Sequence changes in a minibinder against a Paenibacillus YopX family protein

The target is a YopX family protein from Paenibacillus.

Target sequence: MSRPIKFRGQPIDGSGWVYGYYVYTFEIGYYSQGHTDVPPRLHYIFGDSGDYCEVKAETVGQYTGLNDRNGKEIYDRHKVKFKRFTNEYIGVVHFEKGCFVVKWESVVGSYNEKASHSVYLKDCENIEIIGDEFHFLKGEDNNA

Starting binder sequence: MKSKFRKISPEEFKDLARQIAREFYPTQPNLSDEEKKEVLKAIFRPLAKAQGIDYGEFFAFFFS

Modelled complex:
Amino acid sequence: MSRPIKFRGQPIDGSGWVYGYYVYTFEIGYYSQGHTDVPPRLHYIFGDSGDYCEVKAETVGQYTGLNDRNGKEIYDRHKVKFKRFTNEYIGVVHFEKGCFVVKWESVVGSYNEKASHSVYLKDCENIEIIGDEFHFLKGEDNNA
Amino acid sequence: MKSKFRKISPEEFKDLARQIAREFYPTQPNLSDEEKKEVLKAIFRPLAKAQGIDYGEFFAFFFS
């Protein structure tokens, strides 16, 4: 059985989060304002009542179907802290090959070599959402 | 609180729905075709109702 299908995004004014269904399409109502040129495409979240809100593209993420230890819904591009065996890690949620994973990088070995890691989100223990993926914060305009 | 939804003709609504569905498929790679259809139904049901458009006839035509 599939997870509930829902998305989130930040309104273009940067206040809070809206939740619902993601749609990328021409600006709604563009021609009703007297325009005759080709409208821009915008990113929207649609609610269950036919309402919609323009959102920042970089903040859009899908619900993974899993919740953190505090009961908060984990979305794509969330930054999470989690435990594997005896160690704690921090990574970013991604969707790859049909599965949600958590990805992070570490410095390994005596030469400070960079190593990339990926584990299934469902295999992470004691997950806590600690923020959003840094791609969503590029330019630093949305950081409260 | 006013909705940003606007009245459109049934033909304009059909074209908008087709536009959204076309762009929705490539922007939602995590969803199966059945899931995409259910989401589009969830989006368009209240919009069609607000326009007085028969949701069932619209959706049958749209996916025929």

All structures and binding effects here are computed estimates, which only experiments could confirm.

Mutant 1. Following F5A+I20F+E23K+E35D, predicted affinity decreases relative to the starting binder, our first baseline. The changes shrink a loop side chain, add a ring and reverse a charge in helix 1, and shorten an acid in helix 2. Neither binder can be placed reliably on the target, so contacts offer no explanation.

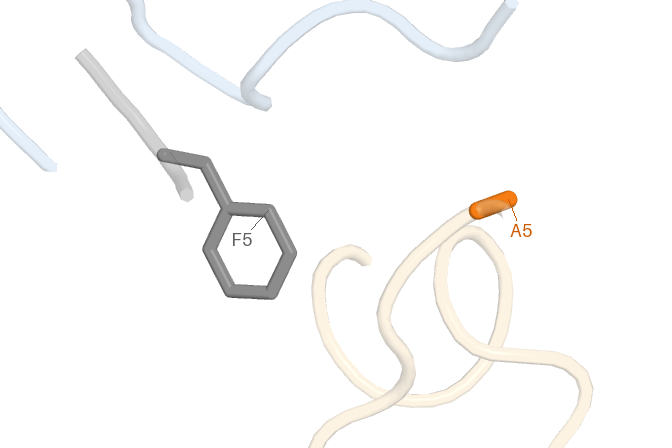
F5A, with the old binder overlaid on the new pose and no target residue near enough to draw; close-ups show old side chains in gray, new ones in orange and target residues in blue. These views use one predicted model apiece and draw its polar contacts as dashes; the description keeps to bonds found in a majority of the models.

Mutant 2. Bottom line on F5V+E23R+A42L+L47I: poorer predicted binding. The binder's loop again loses the Phe5 ring, helix 1 again trades an acid for a base, and two hydrophobic side chains change in helix 2. The pose remains uncertain, and no single change can be blamed.

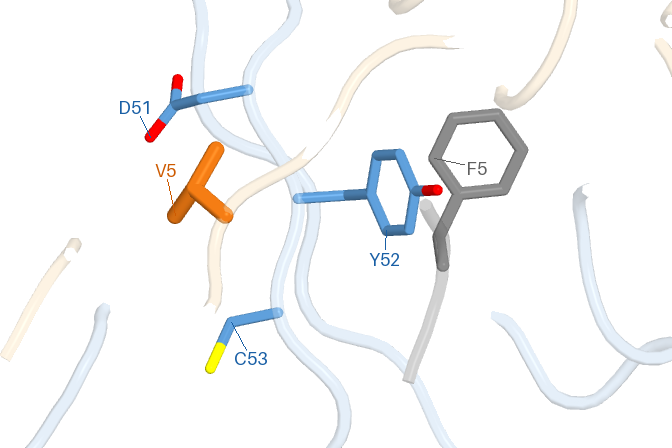
F5V near target Asp51, Tyr52 and Cys53, with the old binder overlaid on the new pose.

Mutant 3. With Q28N+N30H+V39T, the binder is expected to bind about as before. A defined pose does emerge. In the loop after helix 1, Asn28 lies against target Phe7 and Tyr22, while His30 meets target Gln62, Phe95 and Phe100 and hydrogen-bonds to Asp76. Thr39 in helix 2 touches target Tyr21. Plausible contacts need not bring a predicted gain, and the baseline stays.

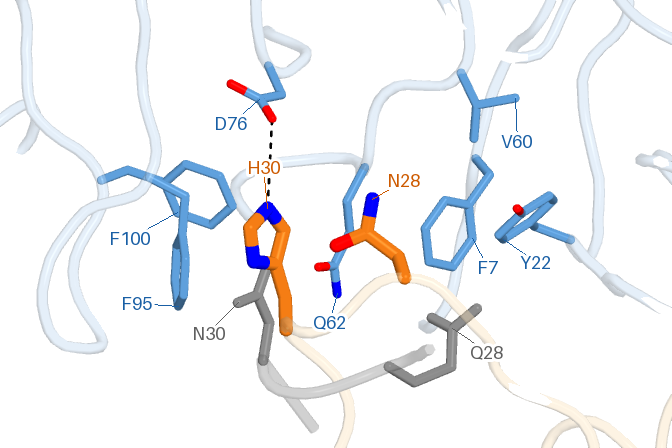
N30H and Q28N among target Phe7, Tyr22, Gln62, Asp76, Phe95 and Phe100.

Mutant 4. Binding verdict for A42I: worsened in the prediction. There is no dependable pose to interpret. Isoleucine branches at its beta carbon and suits a helix less well than alanine, which may matter here in the binder's helix 2.

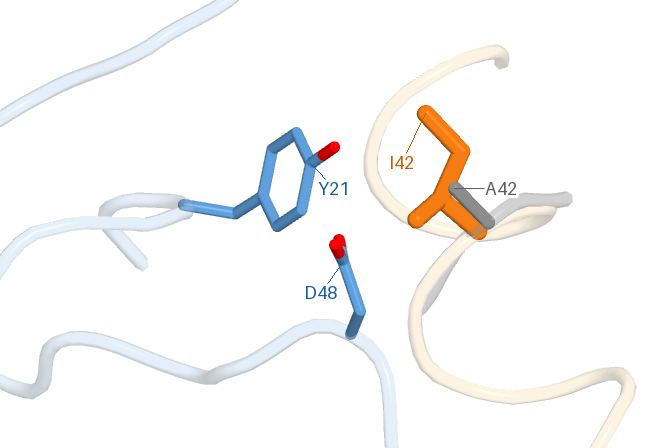
A42I beside target Tyr21 and Asp48.

Mutant 5. For this binder, R6Q+N30D+L47K hinders predicted binding. One loop loses a positive charge, another gains a negative one, and a hydrophobic position in helix 2 becomes charged. With the placement still unresolved, the cause is unknown.

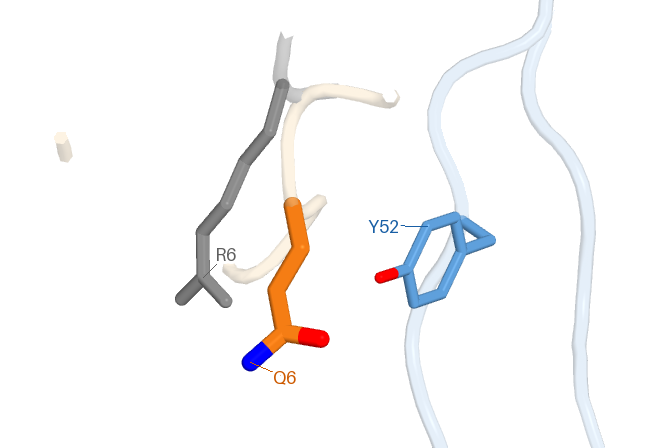
R6Q near target Tyr52, with the old binder overlaid on the new pose.

Mutant 6. A42E appears inconsequential for predicted binding. The model now settles on a pose, with binder Glu42 resting against target Tyr21. Glutamate is helix-friendly and flexible, and could lay its methylene groups on the ring while keeping its charge in water. The change is not kept.

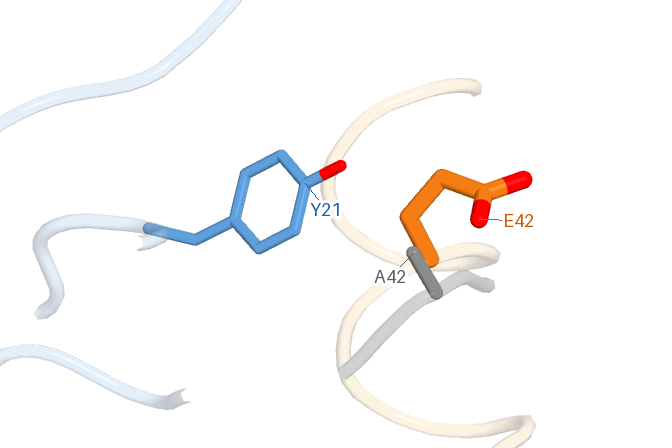
A42E beside target Tyr21.

Mutant 7. Computed affinity following R6K+E35I+A42F is roughly maintained against the baseline. The binder's loop keeps its positive charge and helix 2 becomes more hydrophobic, but no trustworthy binding mode results. The added nonpolar surface brings no evident benefit.

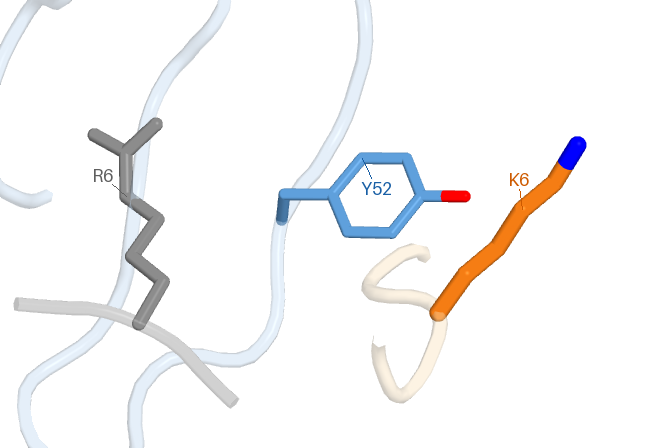
R6K near target Tyr52, with the old binder overlaid on the new pose.

Mutant 8. Bottom line on F24S+P46K+L47P: predicted binding essentially unaffected. Moving the proline one step along helix 2 comes with a defined pose, in which binder Lys46 touches target Ser49 and Pro47 touches Ser49 and Gly50. Ser24 in helix 1 finds no lasting partner. The starting binder remains the baseline.

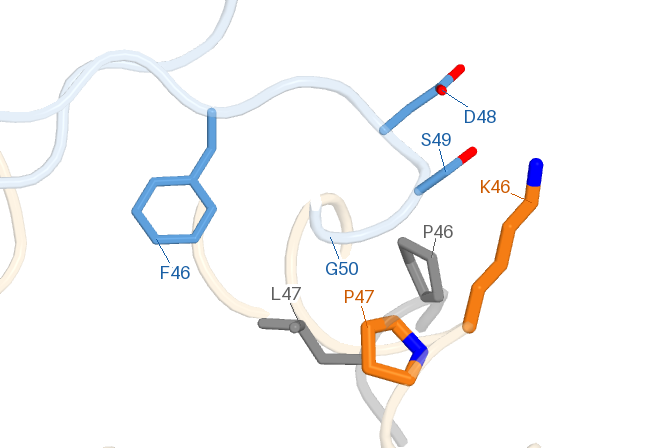
P46K and L47P near target Phe46, Asp48, Ser49 and Gly50.

Mutant 9. Once F5I is adopted, the binder is predicted to bind far more tightly. The previously unplaced binder now docks, with Ile5 in its N-terminal loop against Tyr52 on a target strand. A compact aliphatic group may fit this aromatic surface better than phenylalanine does. Alanine and valine brought no such gain, perhaps because they are too small, though both came with other changes. This mutant becomes the baseline.

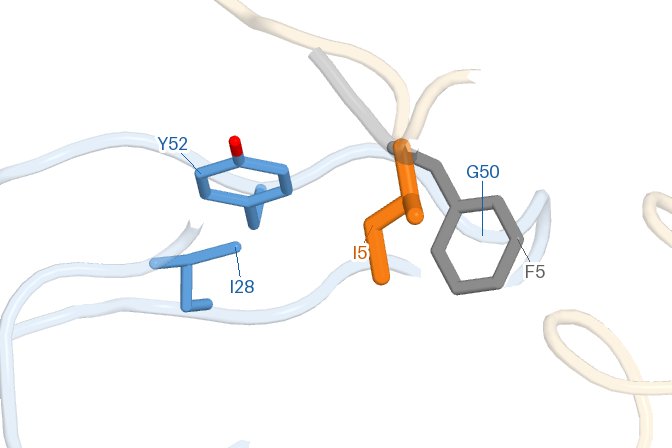
F5I with target Ile28, Gly50 and Tyr52.

Mutant 10. Binding verdict for L47I: about steady in the prediction. Both side chains pack from the binder's helix 2 onto target Phe46 and Gly50. The site seems to accept either isomer, and Leu47 stays.

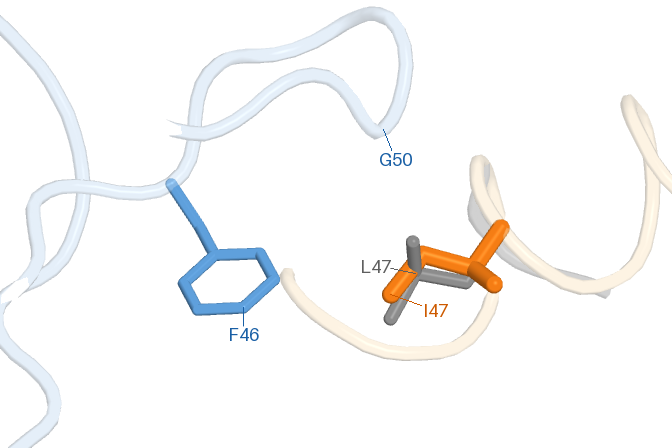
L47I beside target Phe46 and Gly50.

Mutant 11. For this binder, I5V+R6Y+A42E greatly hinders predicted binding. The pose becomes unreliable. In the baseline, binder Ile5 meets target Tyr52, Ala42 meets target Tyr21, and Arg6 has no stable contact. Shortening Ile5 is a reasonable suspect, since A42E alone was neutral earlier. That was in a weaker predicted binder, however, so neither it nor R6Y is cleared.

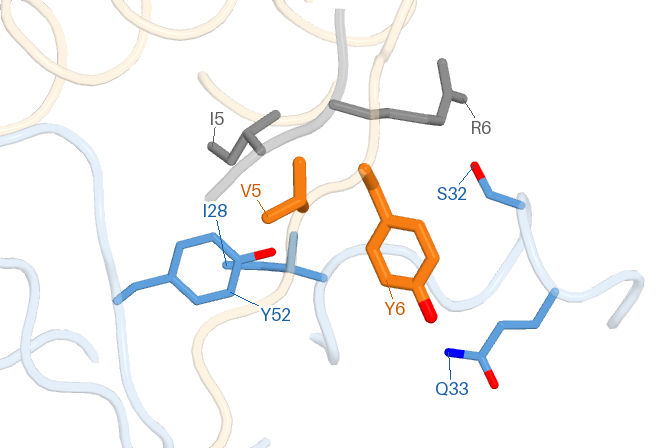
R6Y and I5V near target Ile28, Ser32, Gln33 and Tyr52.

Mutant 12. E23D+L31M+L47F appears highly detrimental to predicted binding. Yet binder Asp23 retains the salt bridge to target Arg41 and adds a hydrogen bond to Thr25, Met31 still touches target Ile5, and Phe47 adds target Tyr52 to its predecessor's contacts. Binder Leu16 also reaches target Ile28. The losses lie at the N-terminus, where Met1 gives up a backbone hydrogen bond to target Asp13 and Lys2 its salt bridge to target Asp51. The larger Phe47 might displace that segment, but the contacts do not establish this.

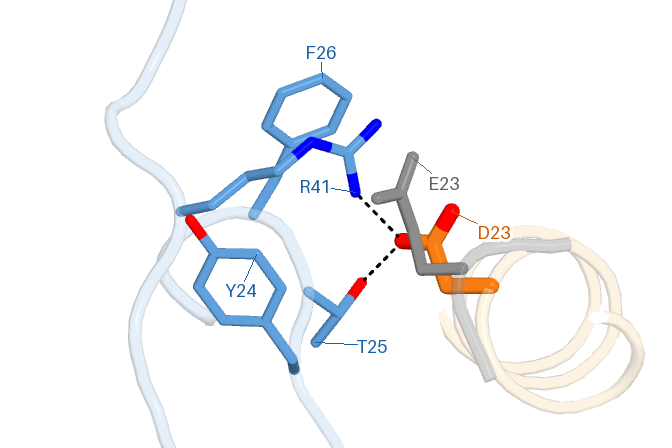
E23D near target Tyr24, Thr25, Phe26 and Arg41.

Mutant 13. Following A42V, predicted affinity decreases sharply from the baseline. Binder Ala42 sat against target Tyr21, whereas the valine mutant has no credible pose. Isoleucine was also unfavorable here, while glutamate alone was tolerated in the starting binder. This suggests that beta-branching matters more than size, through crowding of the ring or strain in helix 2.

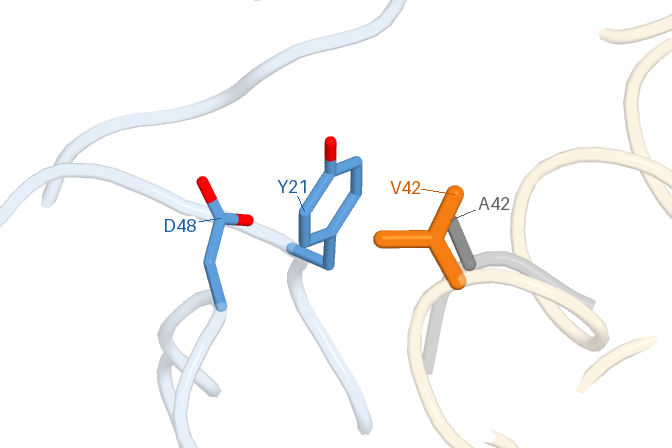
A42V beside target Tyr21 and Asp48.

Mutant 14. Bottom line on I20V+Q28M+L31D: much poorer predicted binding. The binder adopts a different pose, and position 20 in helix 1 moves from target Val23 to Phe26. In the following loop, the Met28 side chain cannot replace the hydrogen bond from Gln28 to the backbone of target Tyr22. Asp31 puts a charge where Leu31 packed on target Ile5. Neither new loop residue holds a contact, so the shift may reflect lost anchoring.

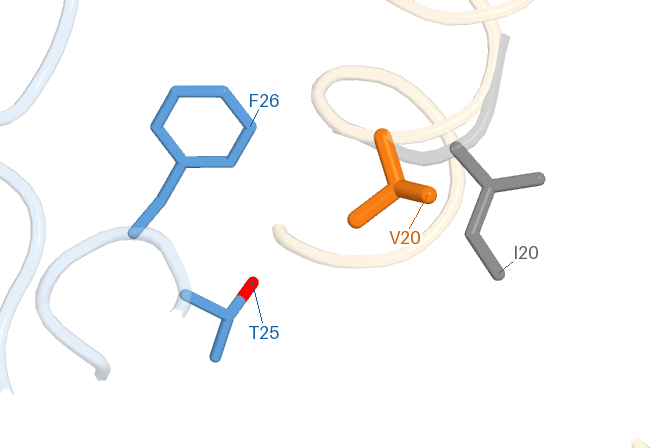
I20V near target Thr25 and Phe26, with the old binder overlaid on the new pose.

Mutant 15. With K4T+F24I+T27Y+I43L, the binder is expected to bind far more loosely. Its position on the target becomes uncertain. In the baseline, Lys4 hydrogen-bonds to the backbone of target Ser49 and lies against Asp51, Thr27 meets target Tyr24, and Ile43 packs on target Tyr21 and Phe46. Phe24 only grazes target Tyr22 and Val23. Several separate contact sites change together, so their effects cannot be disentangled.

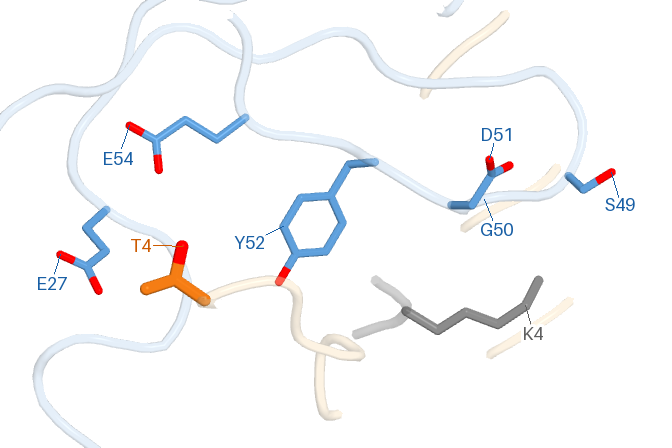
K4T near target Ser49, Gly50, Asp51 and Tyr52, with the mutant overlaid on the earlier design's pose.

Mutant 16. Binding verdict for K2M+E23S+N30H+F61K: improved in the prediction. Binder Met2 trades the lysine's salt bridge with target Asp51 for broader packing across Val18, Asp51, Tyr52 and Cys53, a partly nonpolar patch that plausibly suits methionine. Ser23 gives up the salt bridge with target Arg41 but hydrogen-bonds to Thr25. His30 does not sustain the asparagine's contacts with target Gln62 and Phe95, and position 61 in helix 3 has no steady partner before or after. Binder Met1, Thr27 and Gln28 also lose contacts. The Met2 packing may outweigh these losses, but it is not tested alone. All four changes enter the baseline.

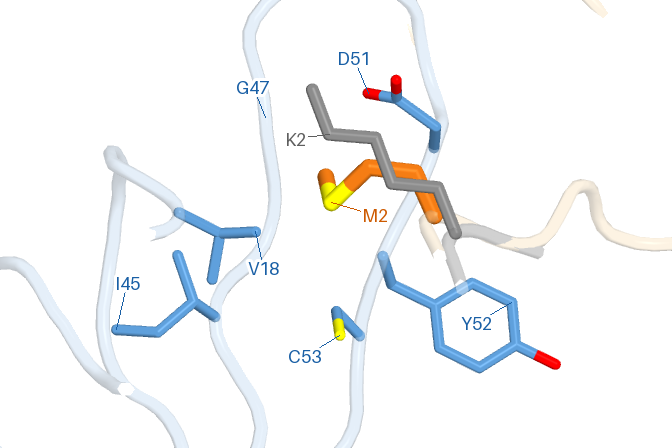
K2M with target Val18, Ile45, Asp51, Tyr52 and Cys53.

Mutant 17. For this binder, Q19E+F24H+P46G helps predicted binding. Glu19 in helix 1 exchanges the glutamine's hydrogen bonds to target Thr25 and Phe26 for a salt bridge with Arg41, while packing on all three. His24 makes no persistent contact, though Phe24 only brushed target Tyr22. Pro46 lay against target Asp48 and Ser49, whereas Gly46, flexible and with a free backbone NH, forms a main-chain hydrogen bond with target Gly50.

Elsewhere, binder Met2 reaches target Phe46, Ile5 reaches target Ile28, and Glu12 hydrogen-bonds to the backbone of target Gly29. Binder Ile20 leaves target Phe46, and Ser23 leaves target Thr25. The new salt bridge and backbone pairing may both contribute, and the three changes join the baseline together.

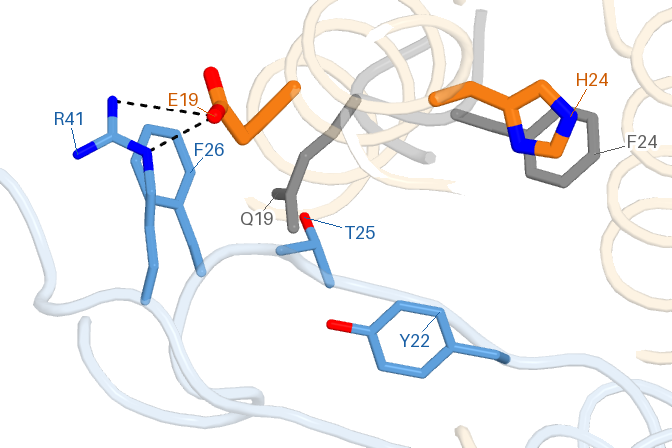
Q19E and F24H near target Tyr22, Thr25, Phe26 and Arg41.

Mutant 18. L16F+V39N+A50N appears strongly detrimental to predicted binding. In helix 1, Phe16 keeps the leucine's contact with target Ile28 but loses those with Thr25 and Phe26. In helix 2, Asn39 still touches target Ile5 but trades packing on Tyr21 for a hydrogen bond to the Tyr22 backbone. Position 50 skims target Ser49 and Gly50 either way. Binder His24 gains a backbone bond to target Tyr24 and Ile43 reaches target Phe46, but the contacts just gained by Met2, Ile5 and Glu12 disappear. The polar gains probably fail to repay the lost hydrophobic fit, and the baseline stays.

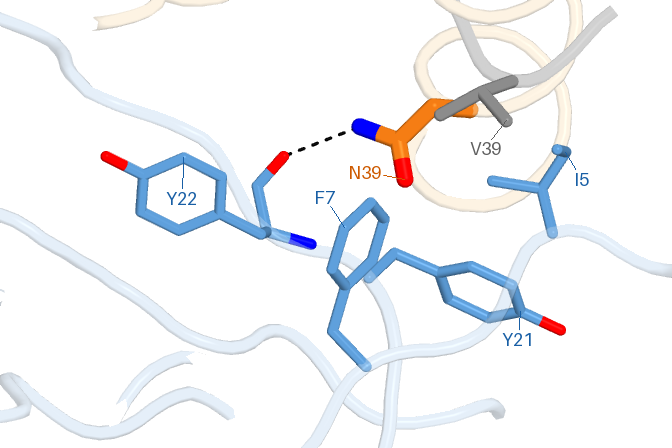
V39N among target Ile5, Phe7, Tyr21 and Tyr22.

The best design is mutant 17, carrying K2M+F5I+Q19E+E23S+F24H+N30H+P46G+F61K. It has a confidently modelled interface and far better predicted binding than the start.

Final binder sequence: MMSKIRKISPEEFKDLAREIARSHYPTQPHLSDEEKKEVLKAIFRGLAKAQGIDYGEFFAKFFS

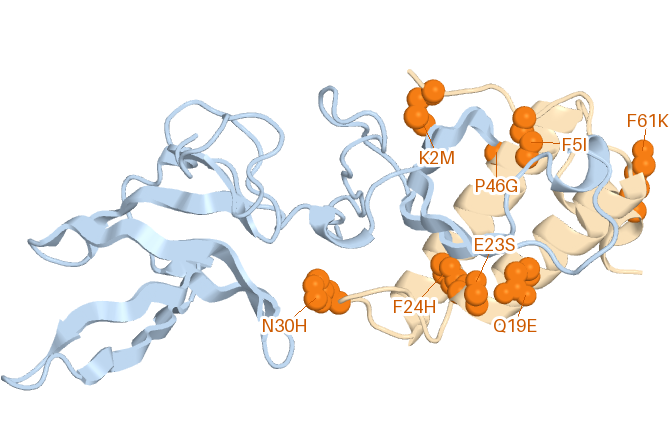
The final complex, with the target pale blue, the binder pale orange and side chains that differ from the start as orange spheres.

For this target, the predictions favor aliphatic side chains around its Tyr52. Binder Ile5 is the best-supported choice, being the only change that gives a gain on its own, and Met2 extends the packing toward target Val18, Ile45, Phe46 and Cys53. Along helix 1, the favored design sets Leu16 against target Thr25, Phe26 and Ile28, Ile20 against Val23, and an acid at position 19 opposite Arg41.

In the binder's central loop, the final model has Gln28 hydrogen-bonded to the target's Tyr22 backbone, His30 to target Asp76, and Leu31 packed on target Ile5 and Phe7. Helix 2 covers target Tyr21 with Val39, a small Ala42 and Ile43. Its Gly46 pairs with the backbone of target Gly50, and position 47 meets target Phe46, where leucine or isoleucine serves.

The predictions argue most directly against beta-branched residues at binder position 42. More tentatively, because these changes came in groups, they disfavor shrinking Ile5, putting aromatic rings at positions 16 or 47, and replacing Leu31 with an acid or Val39 with asparagine.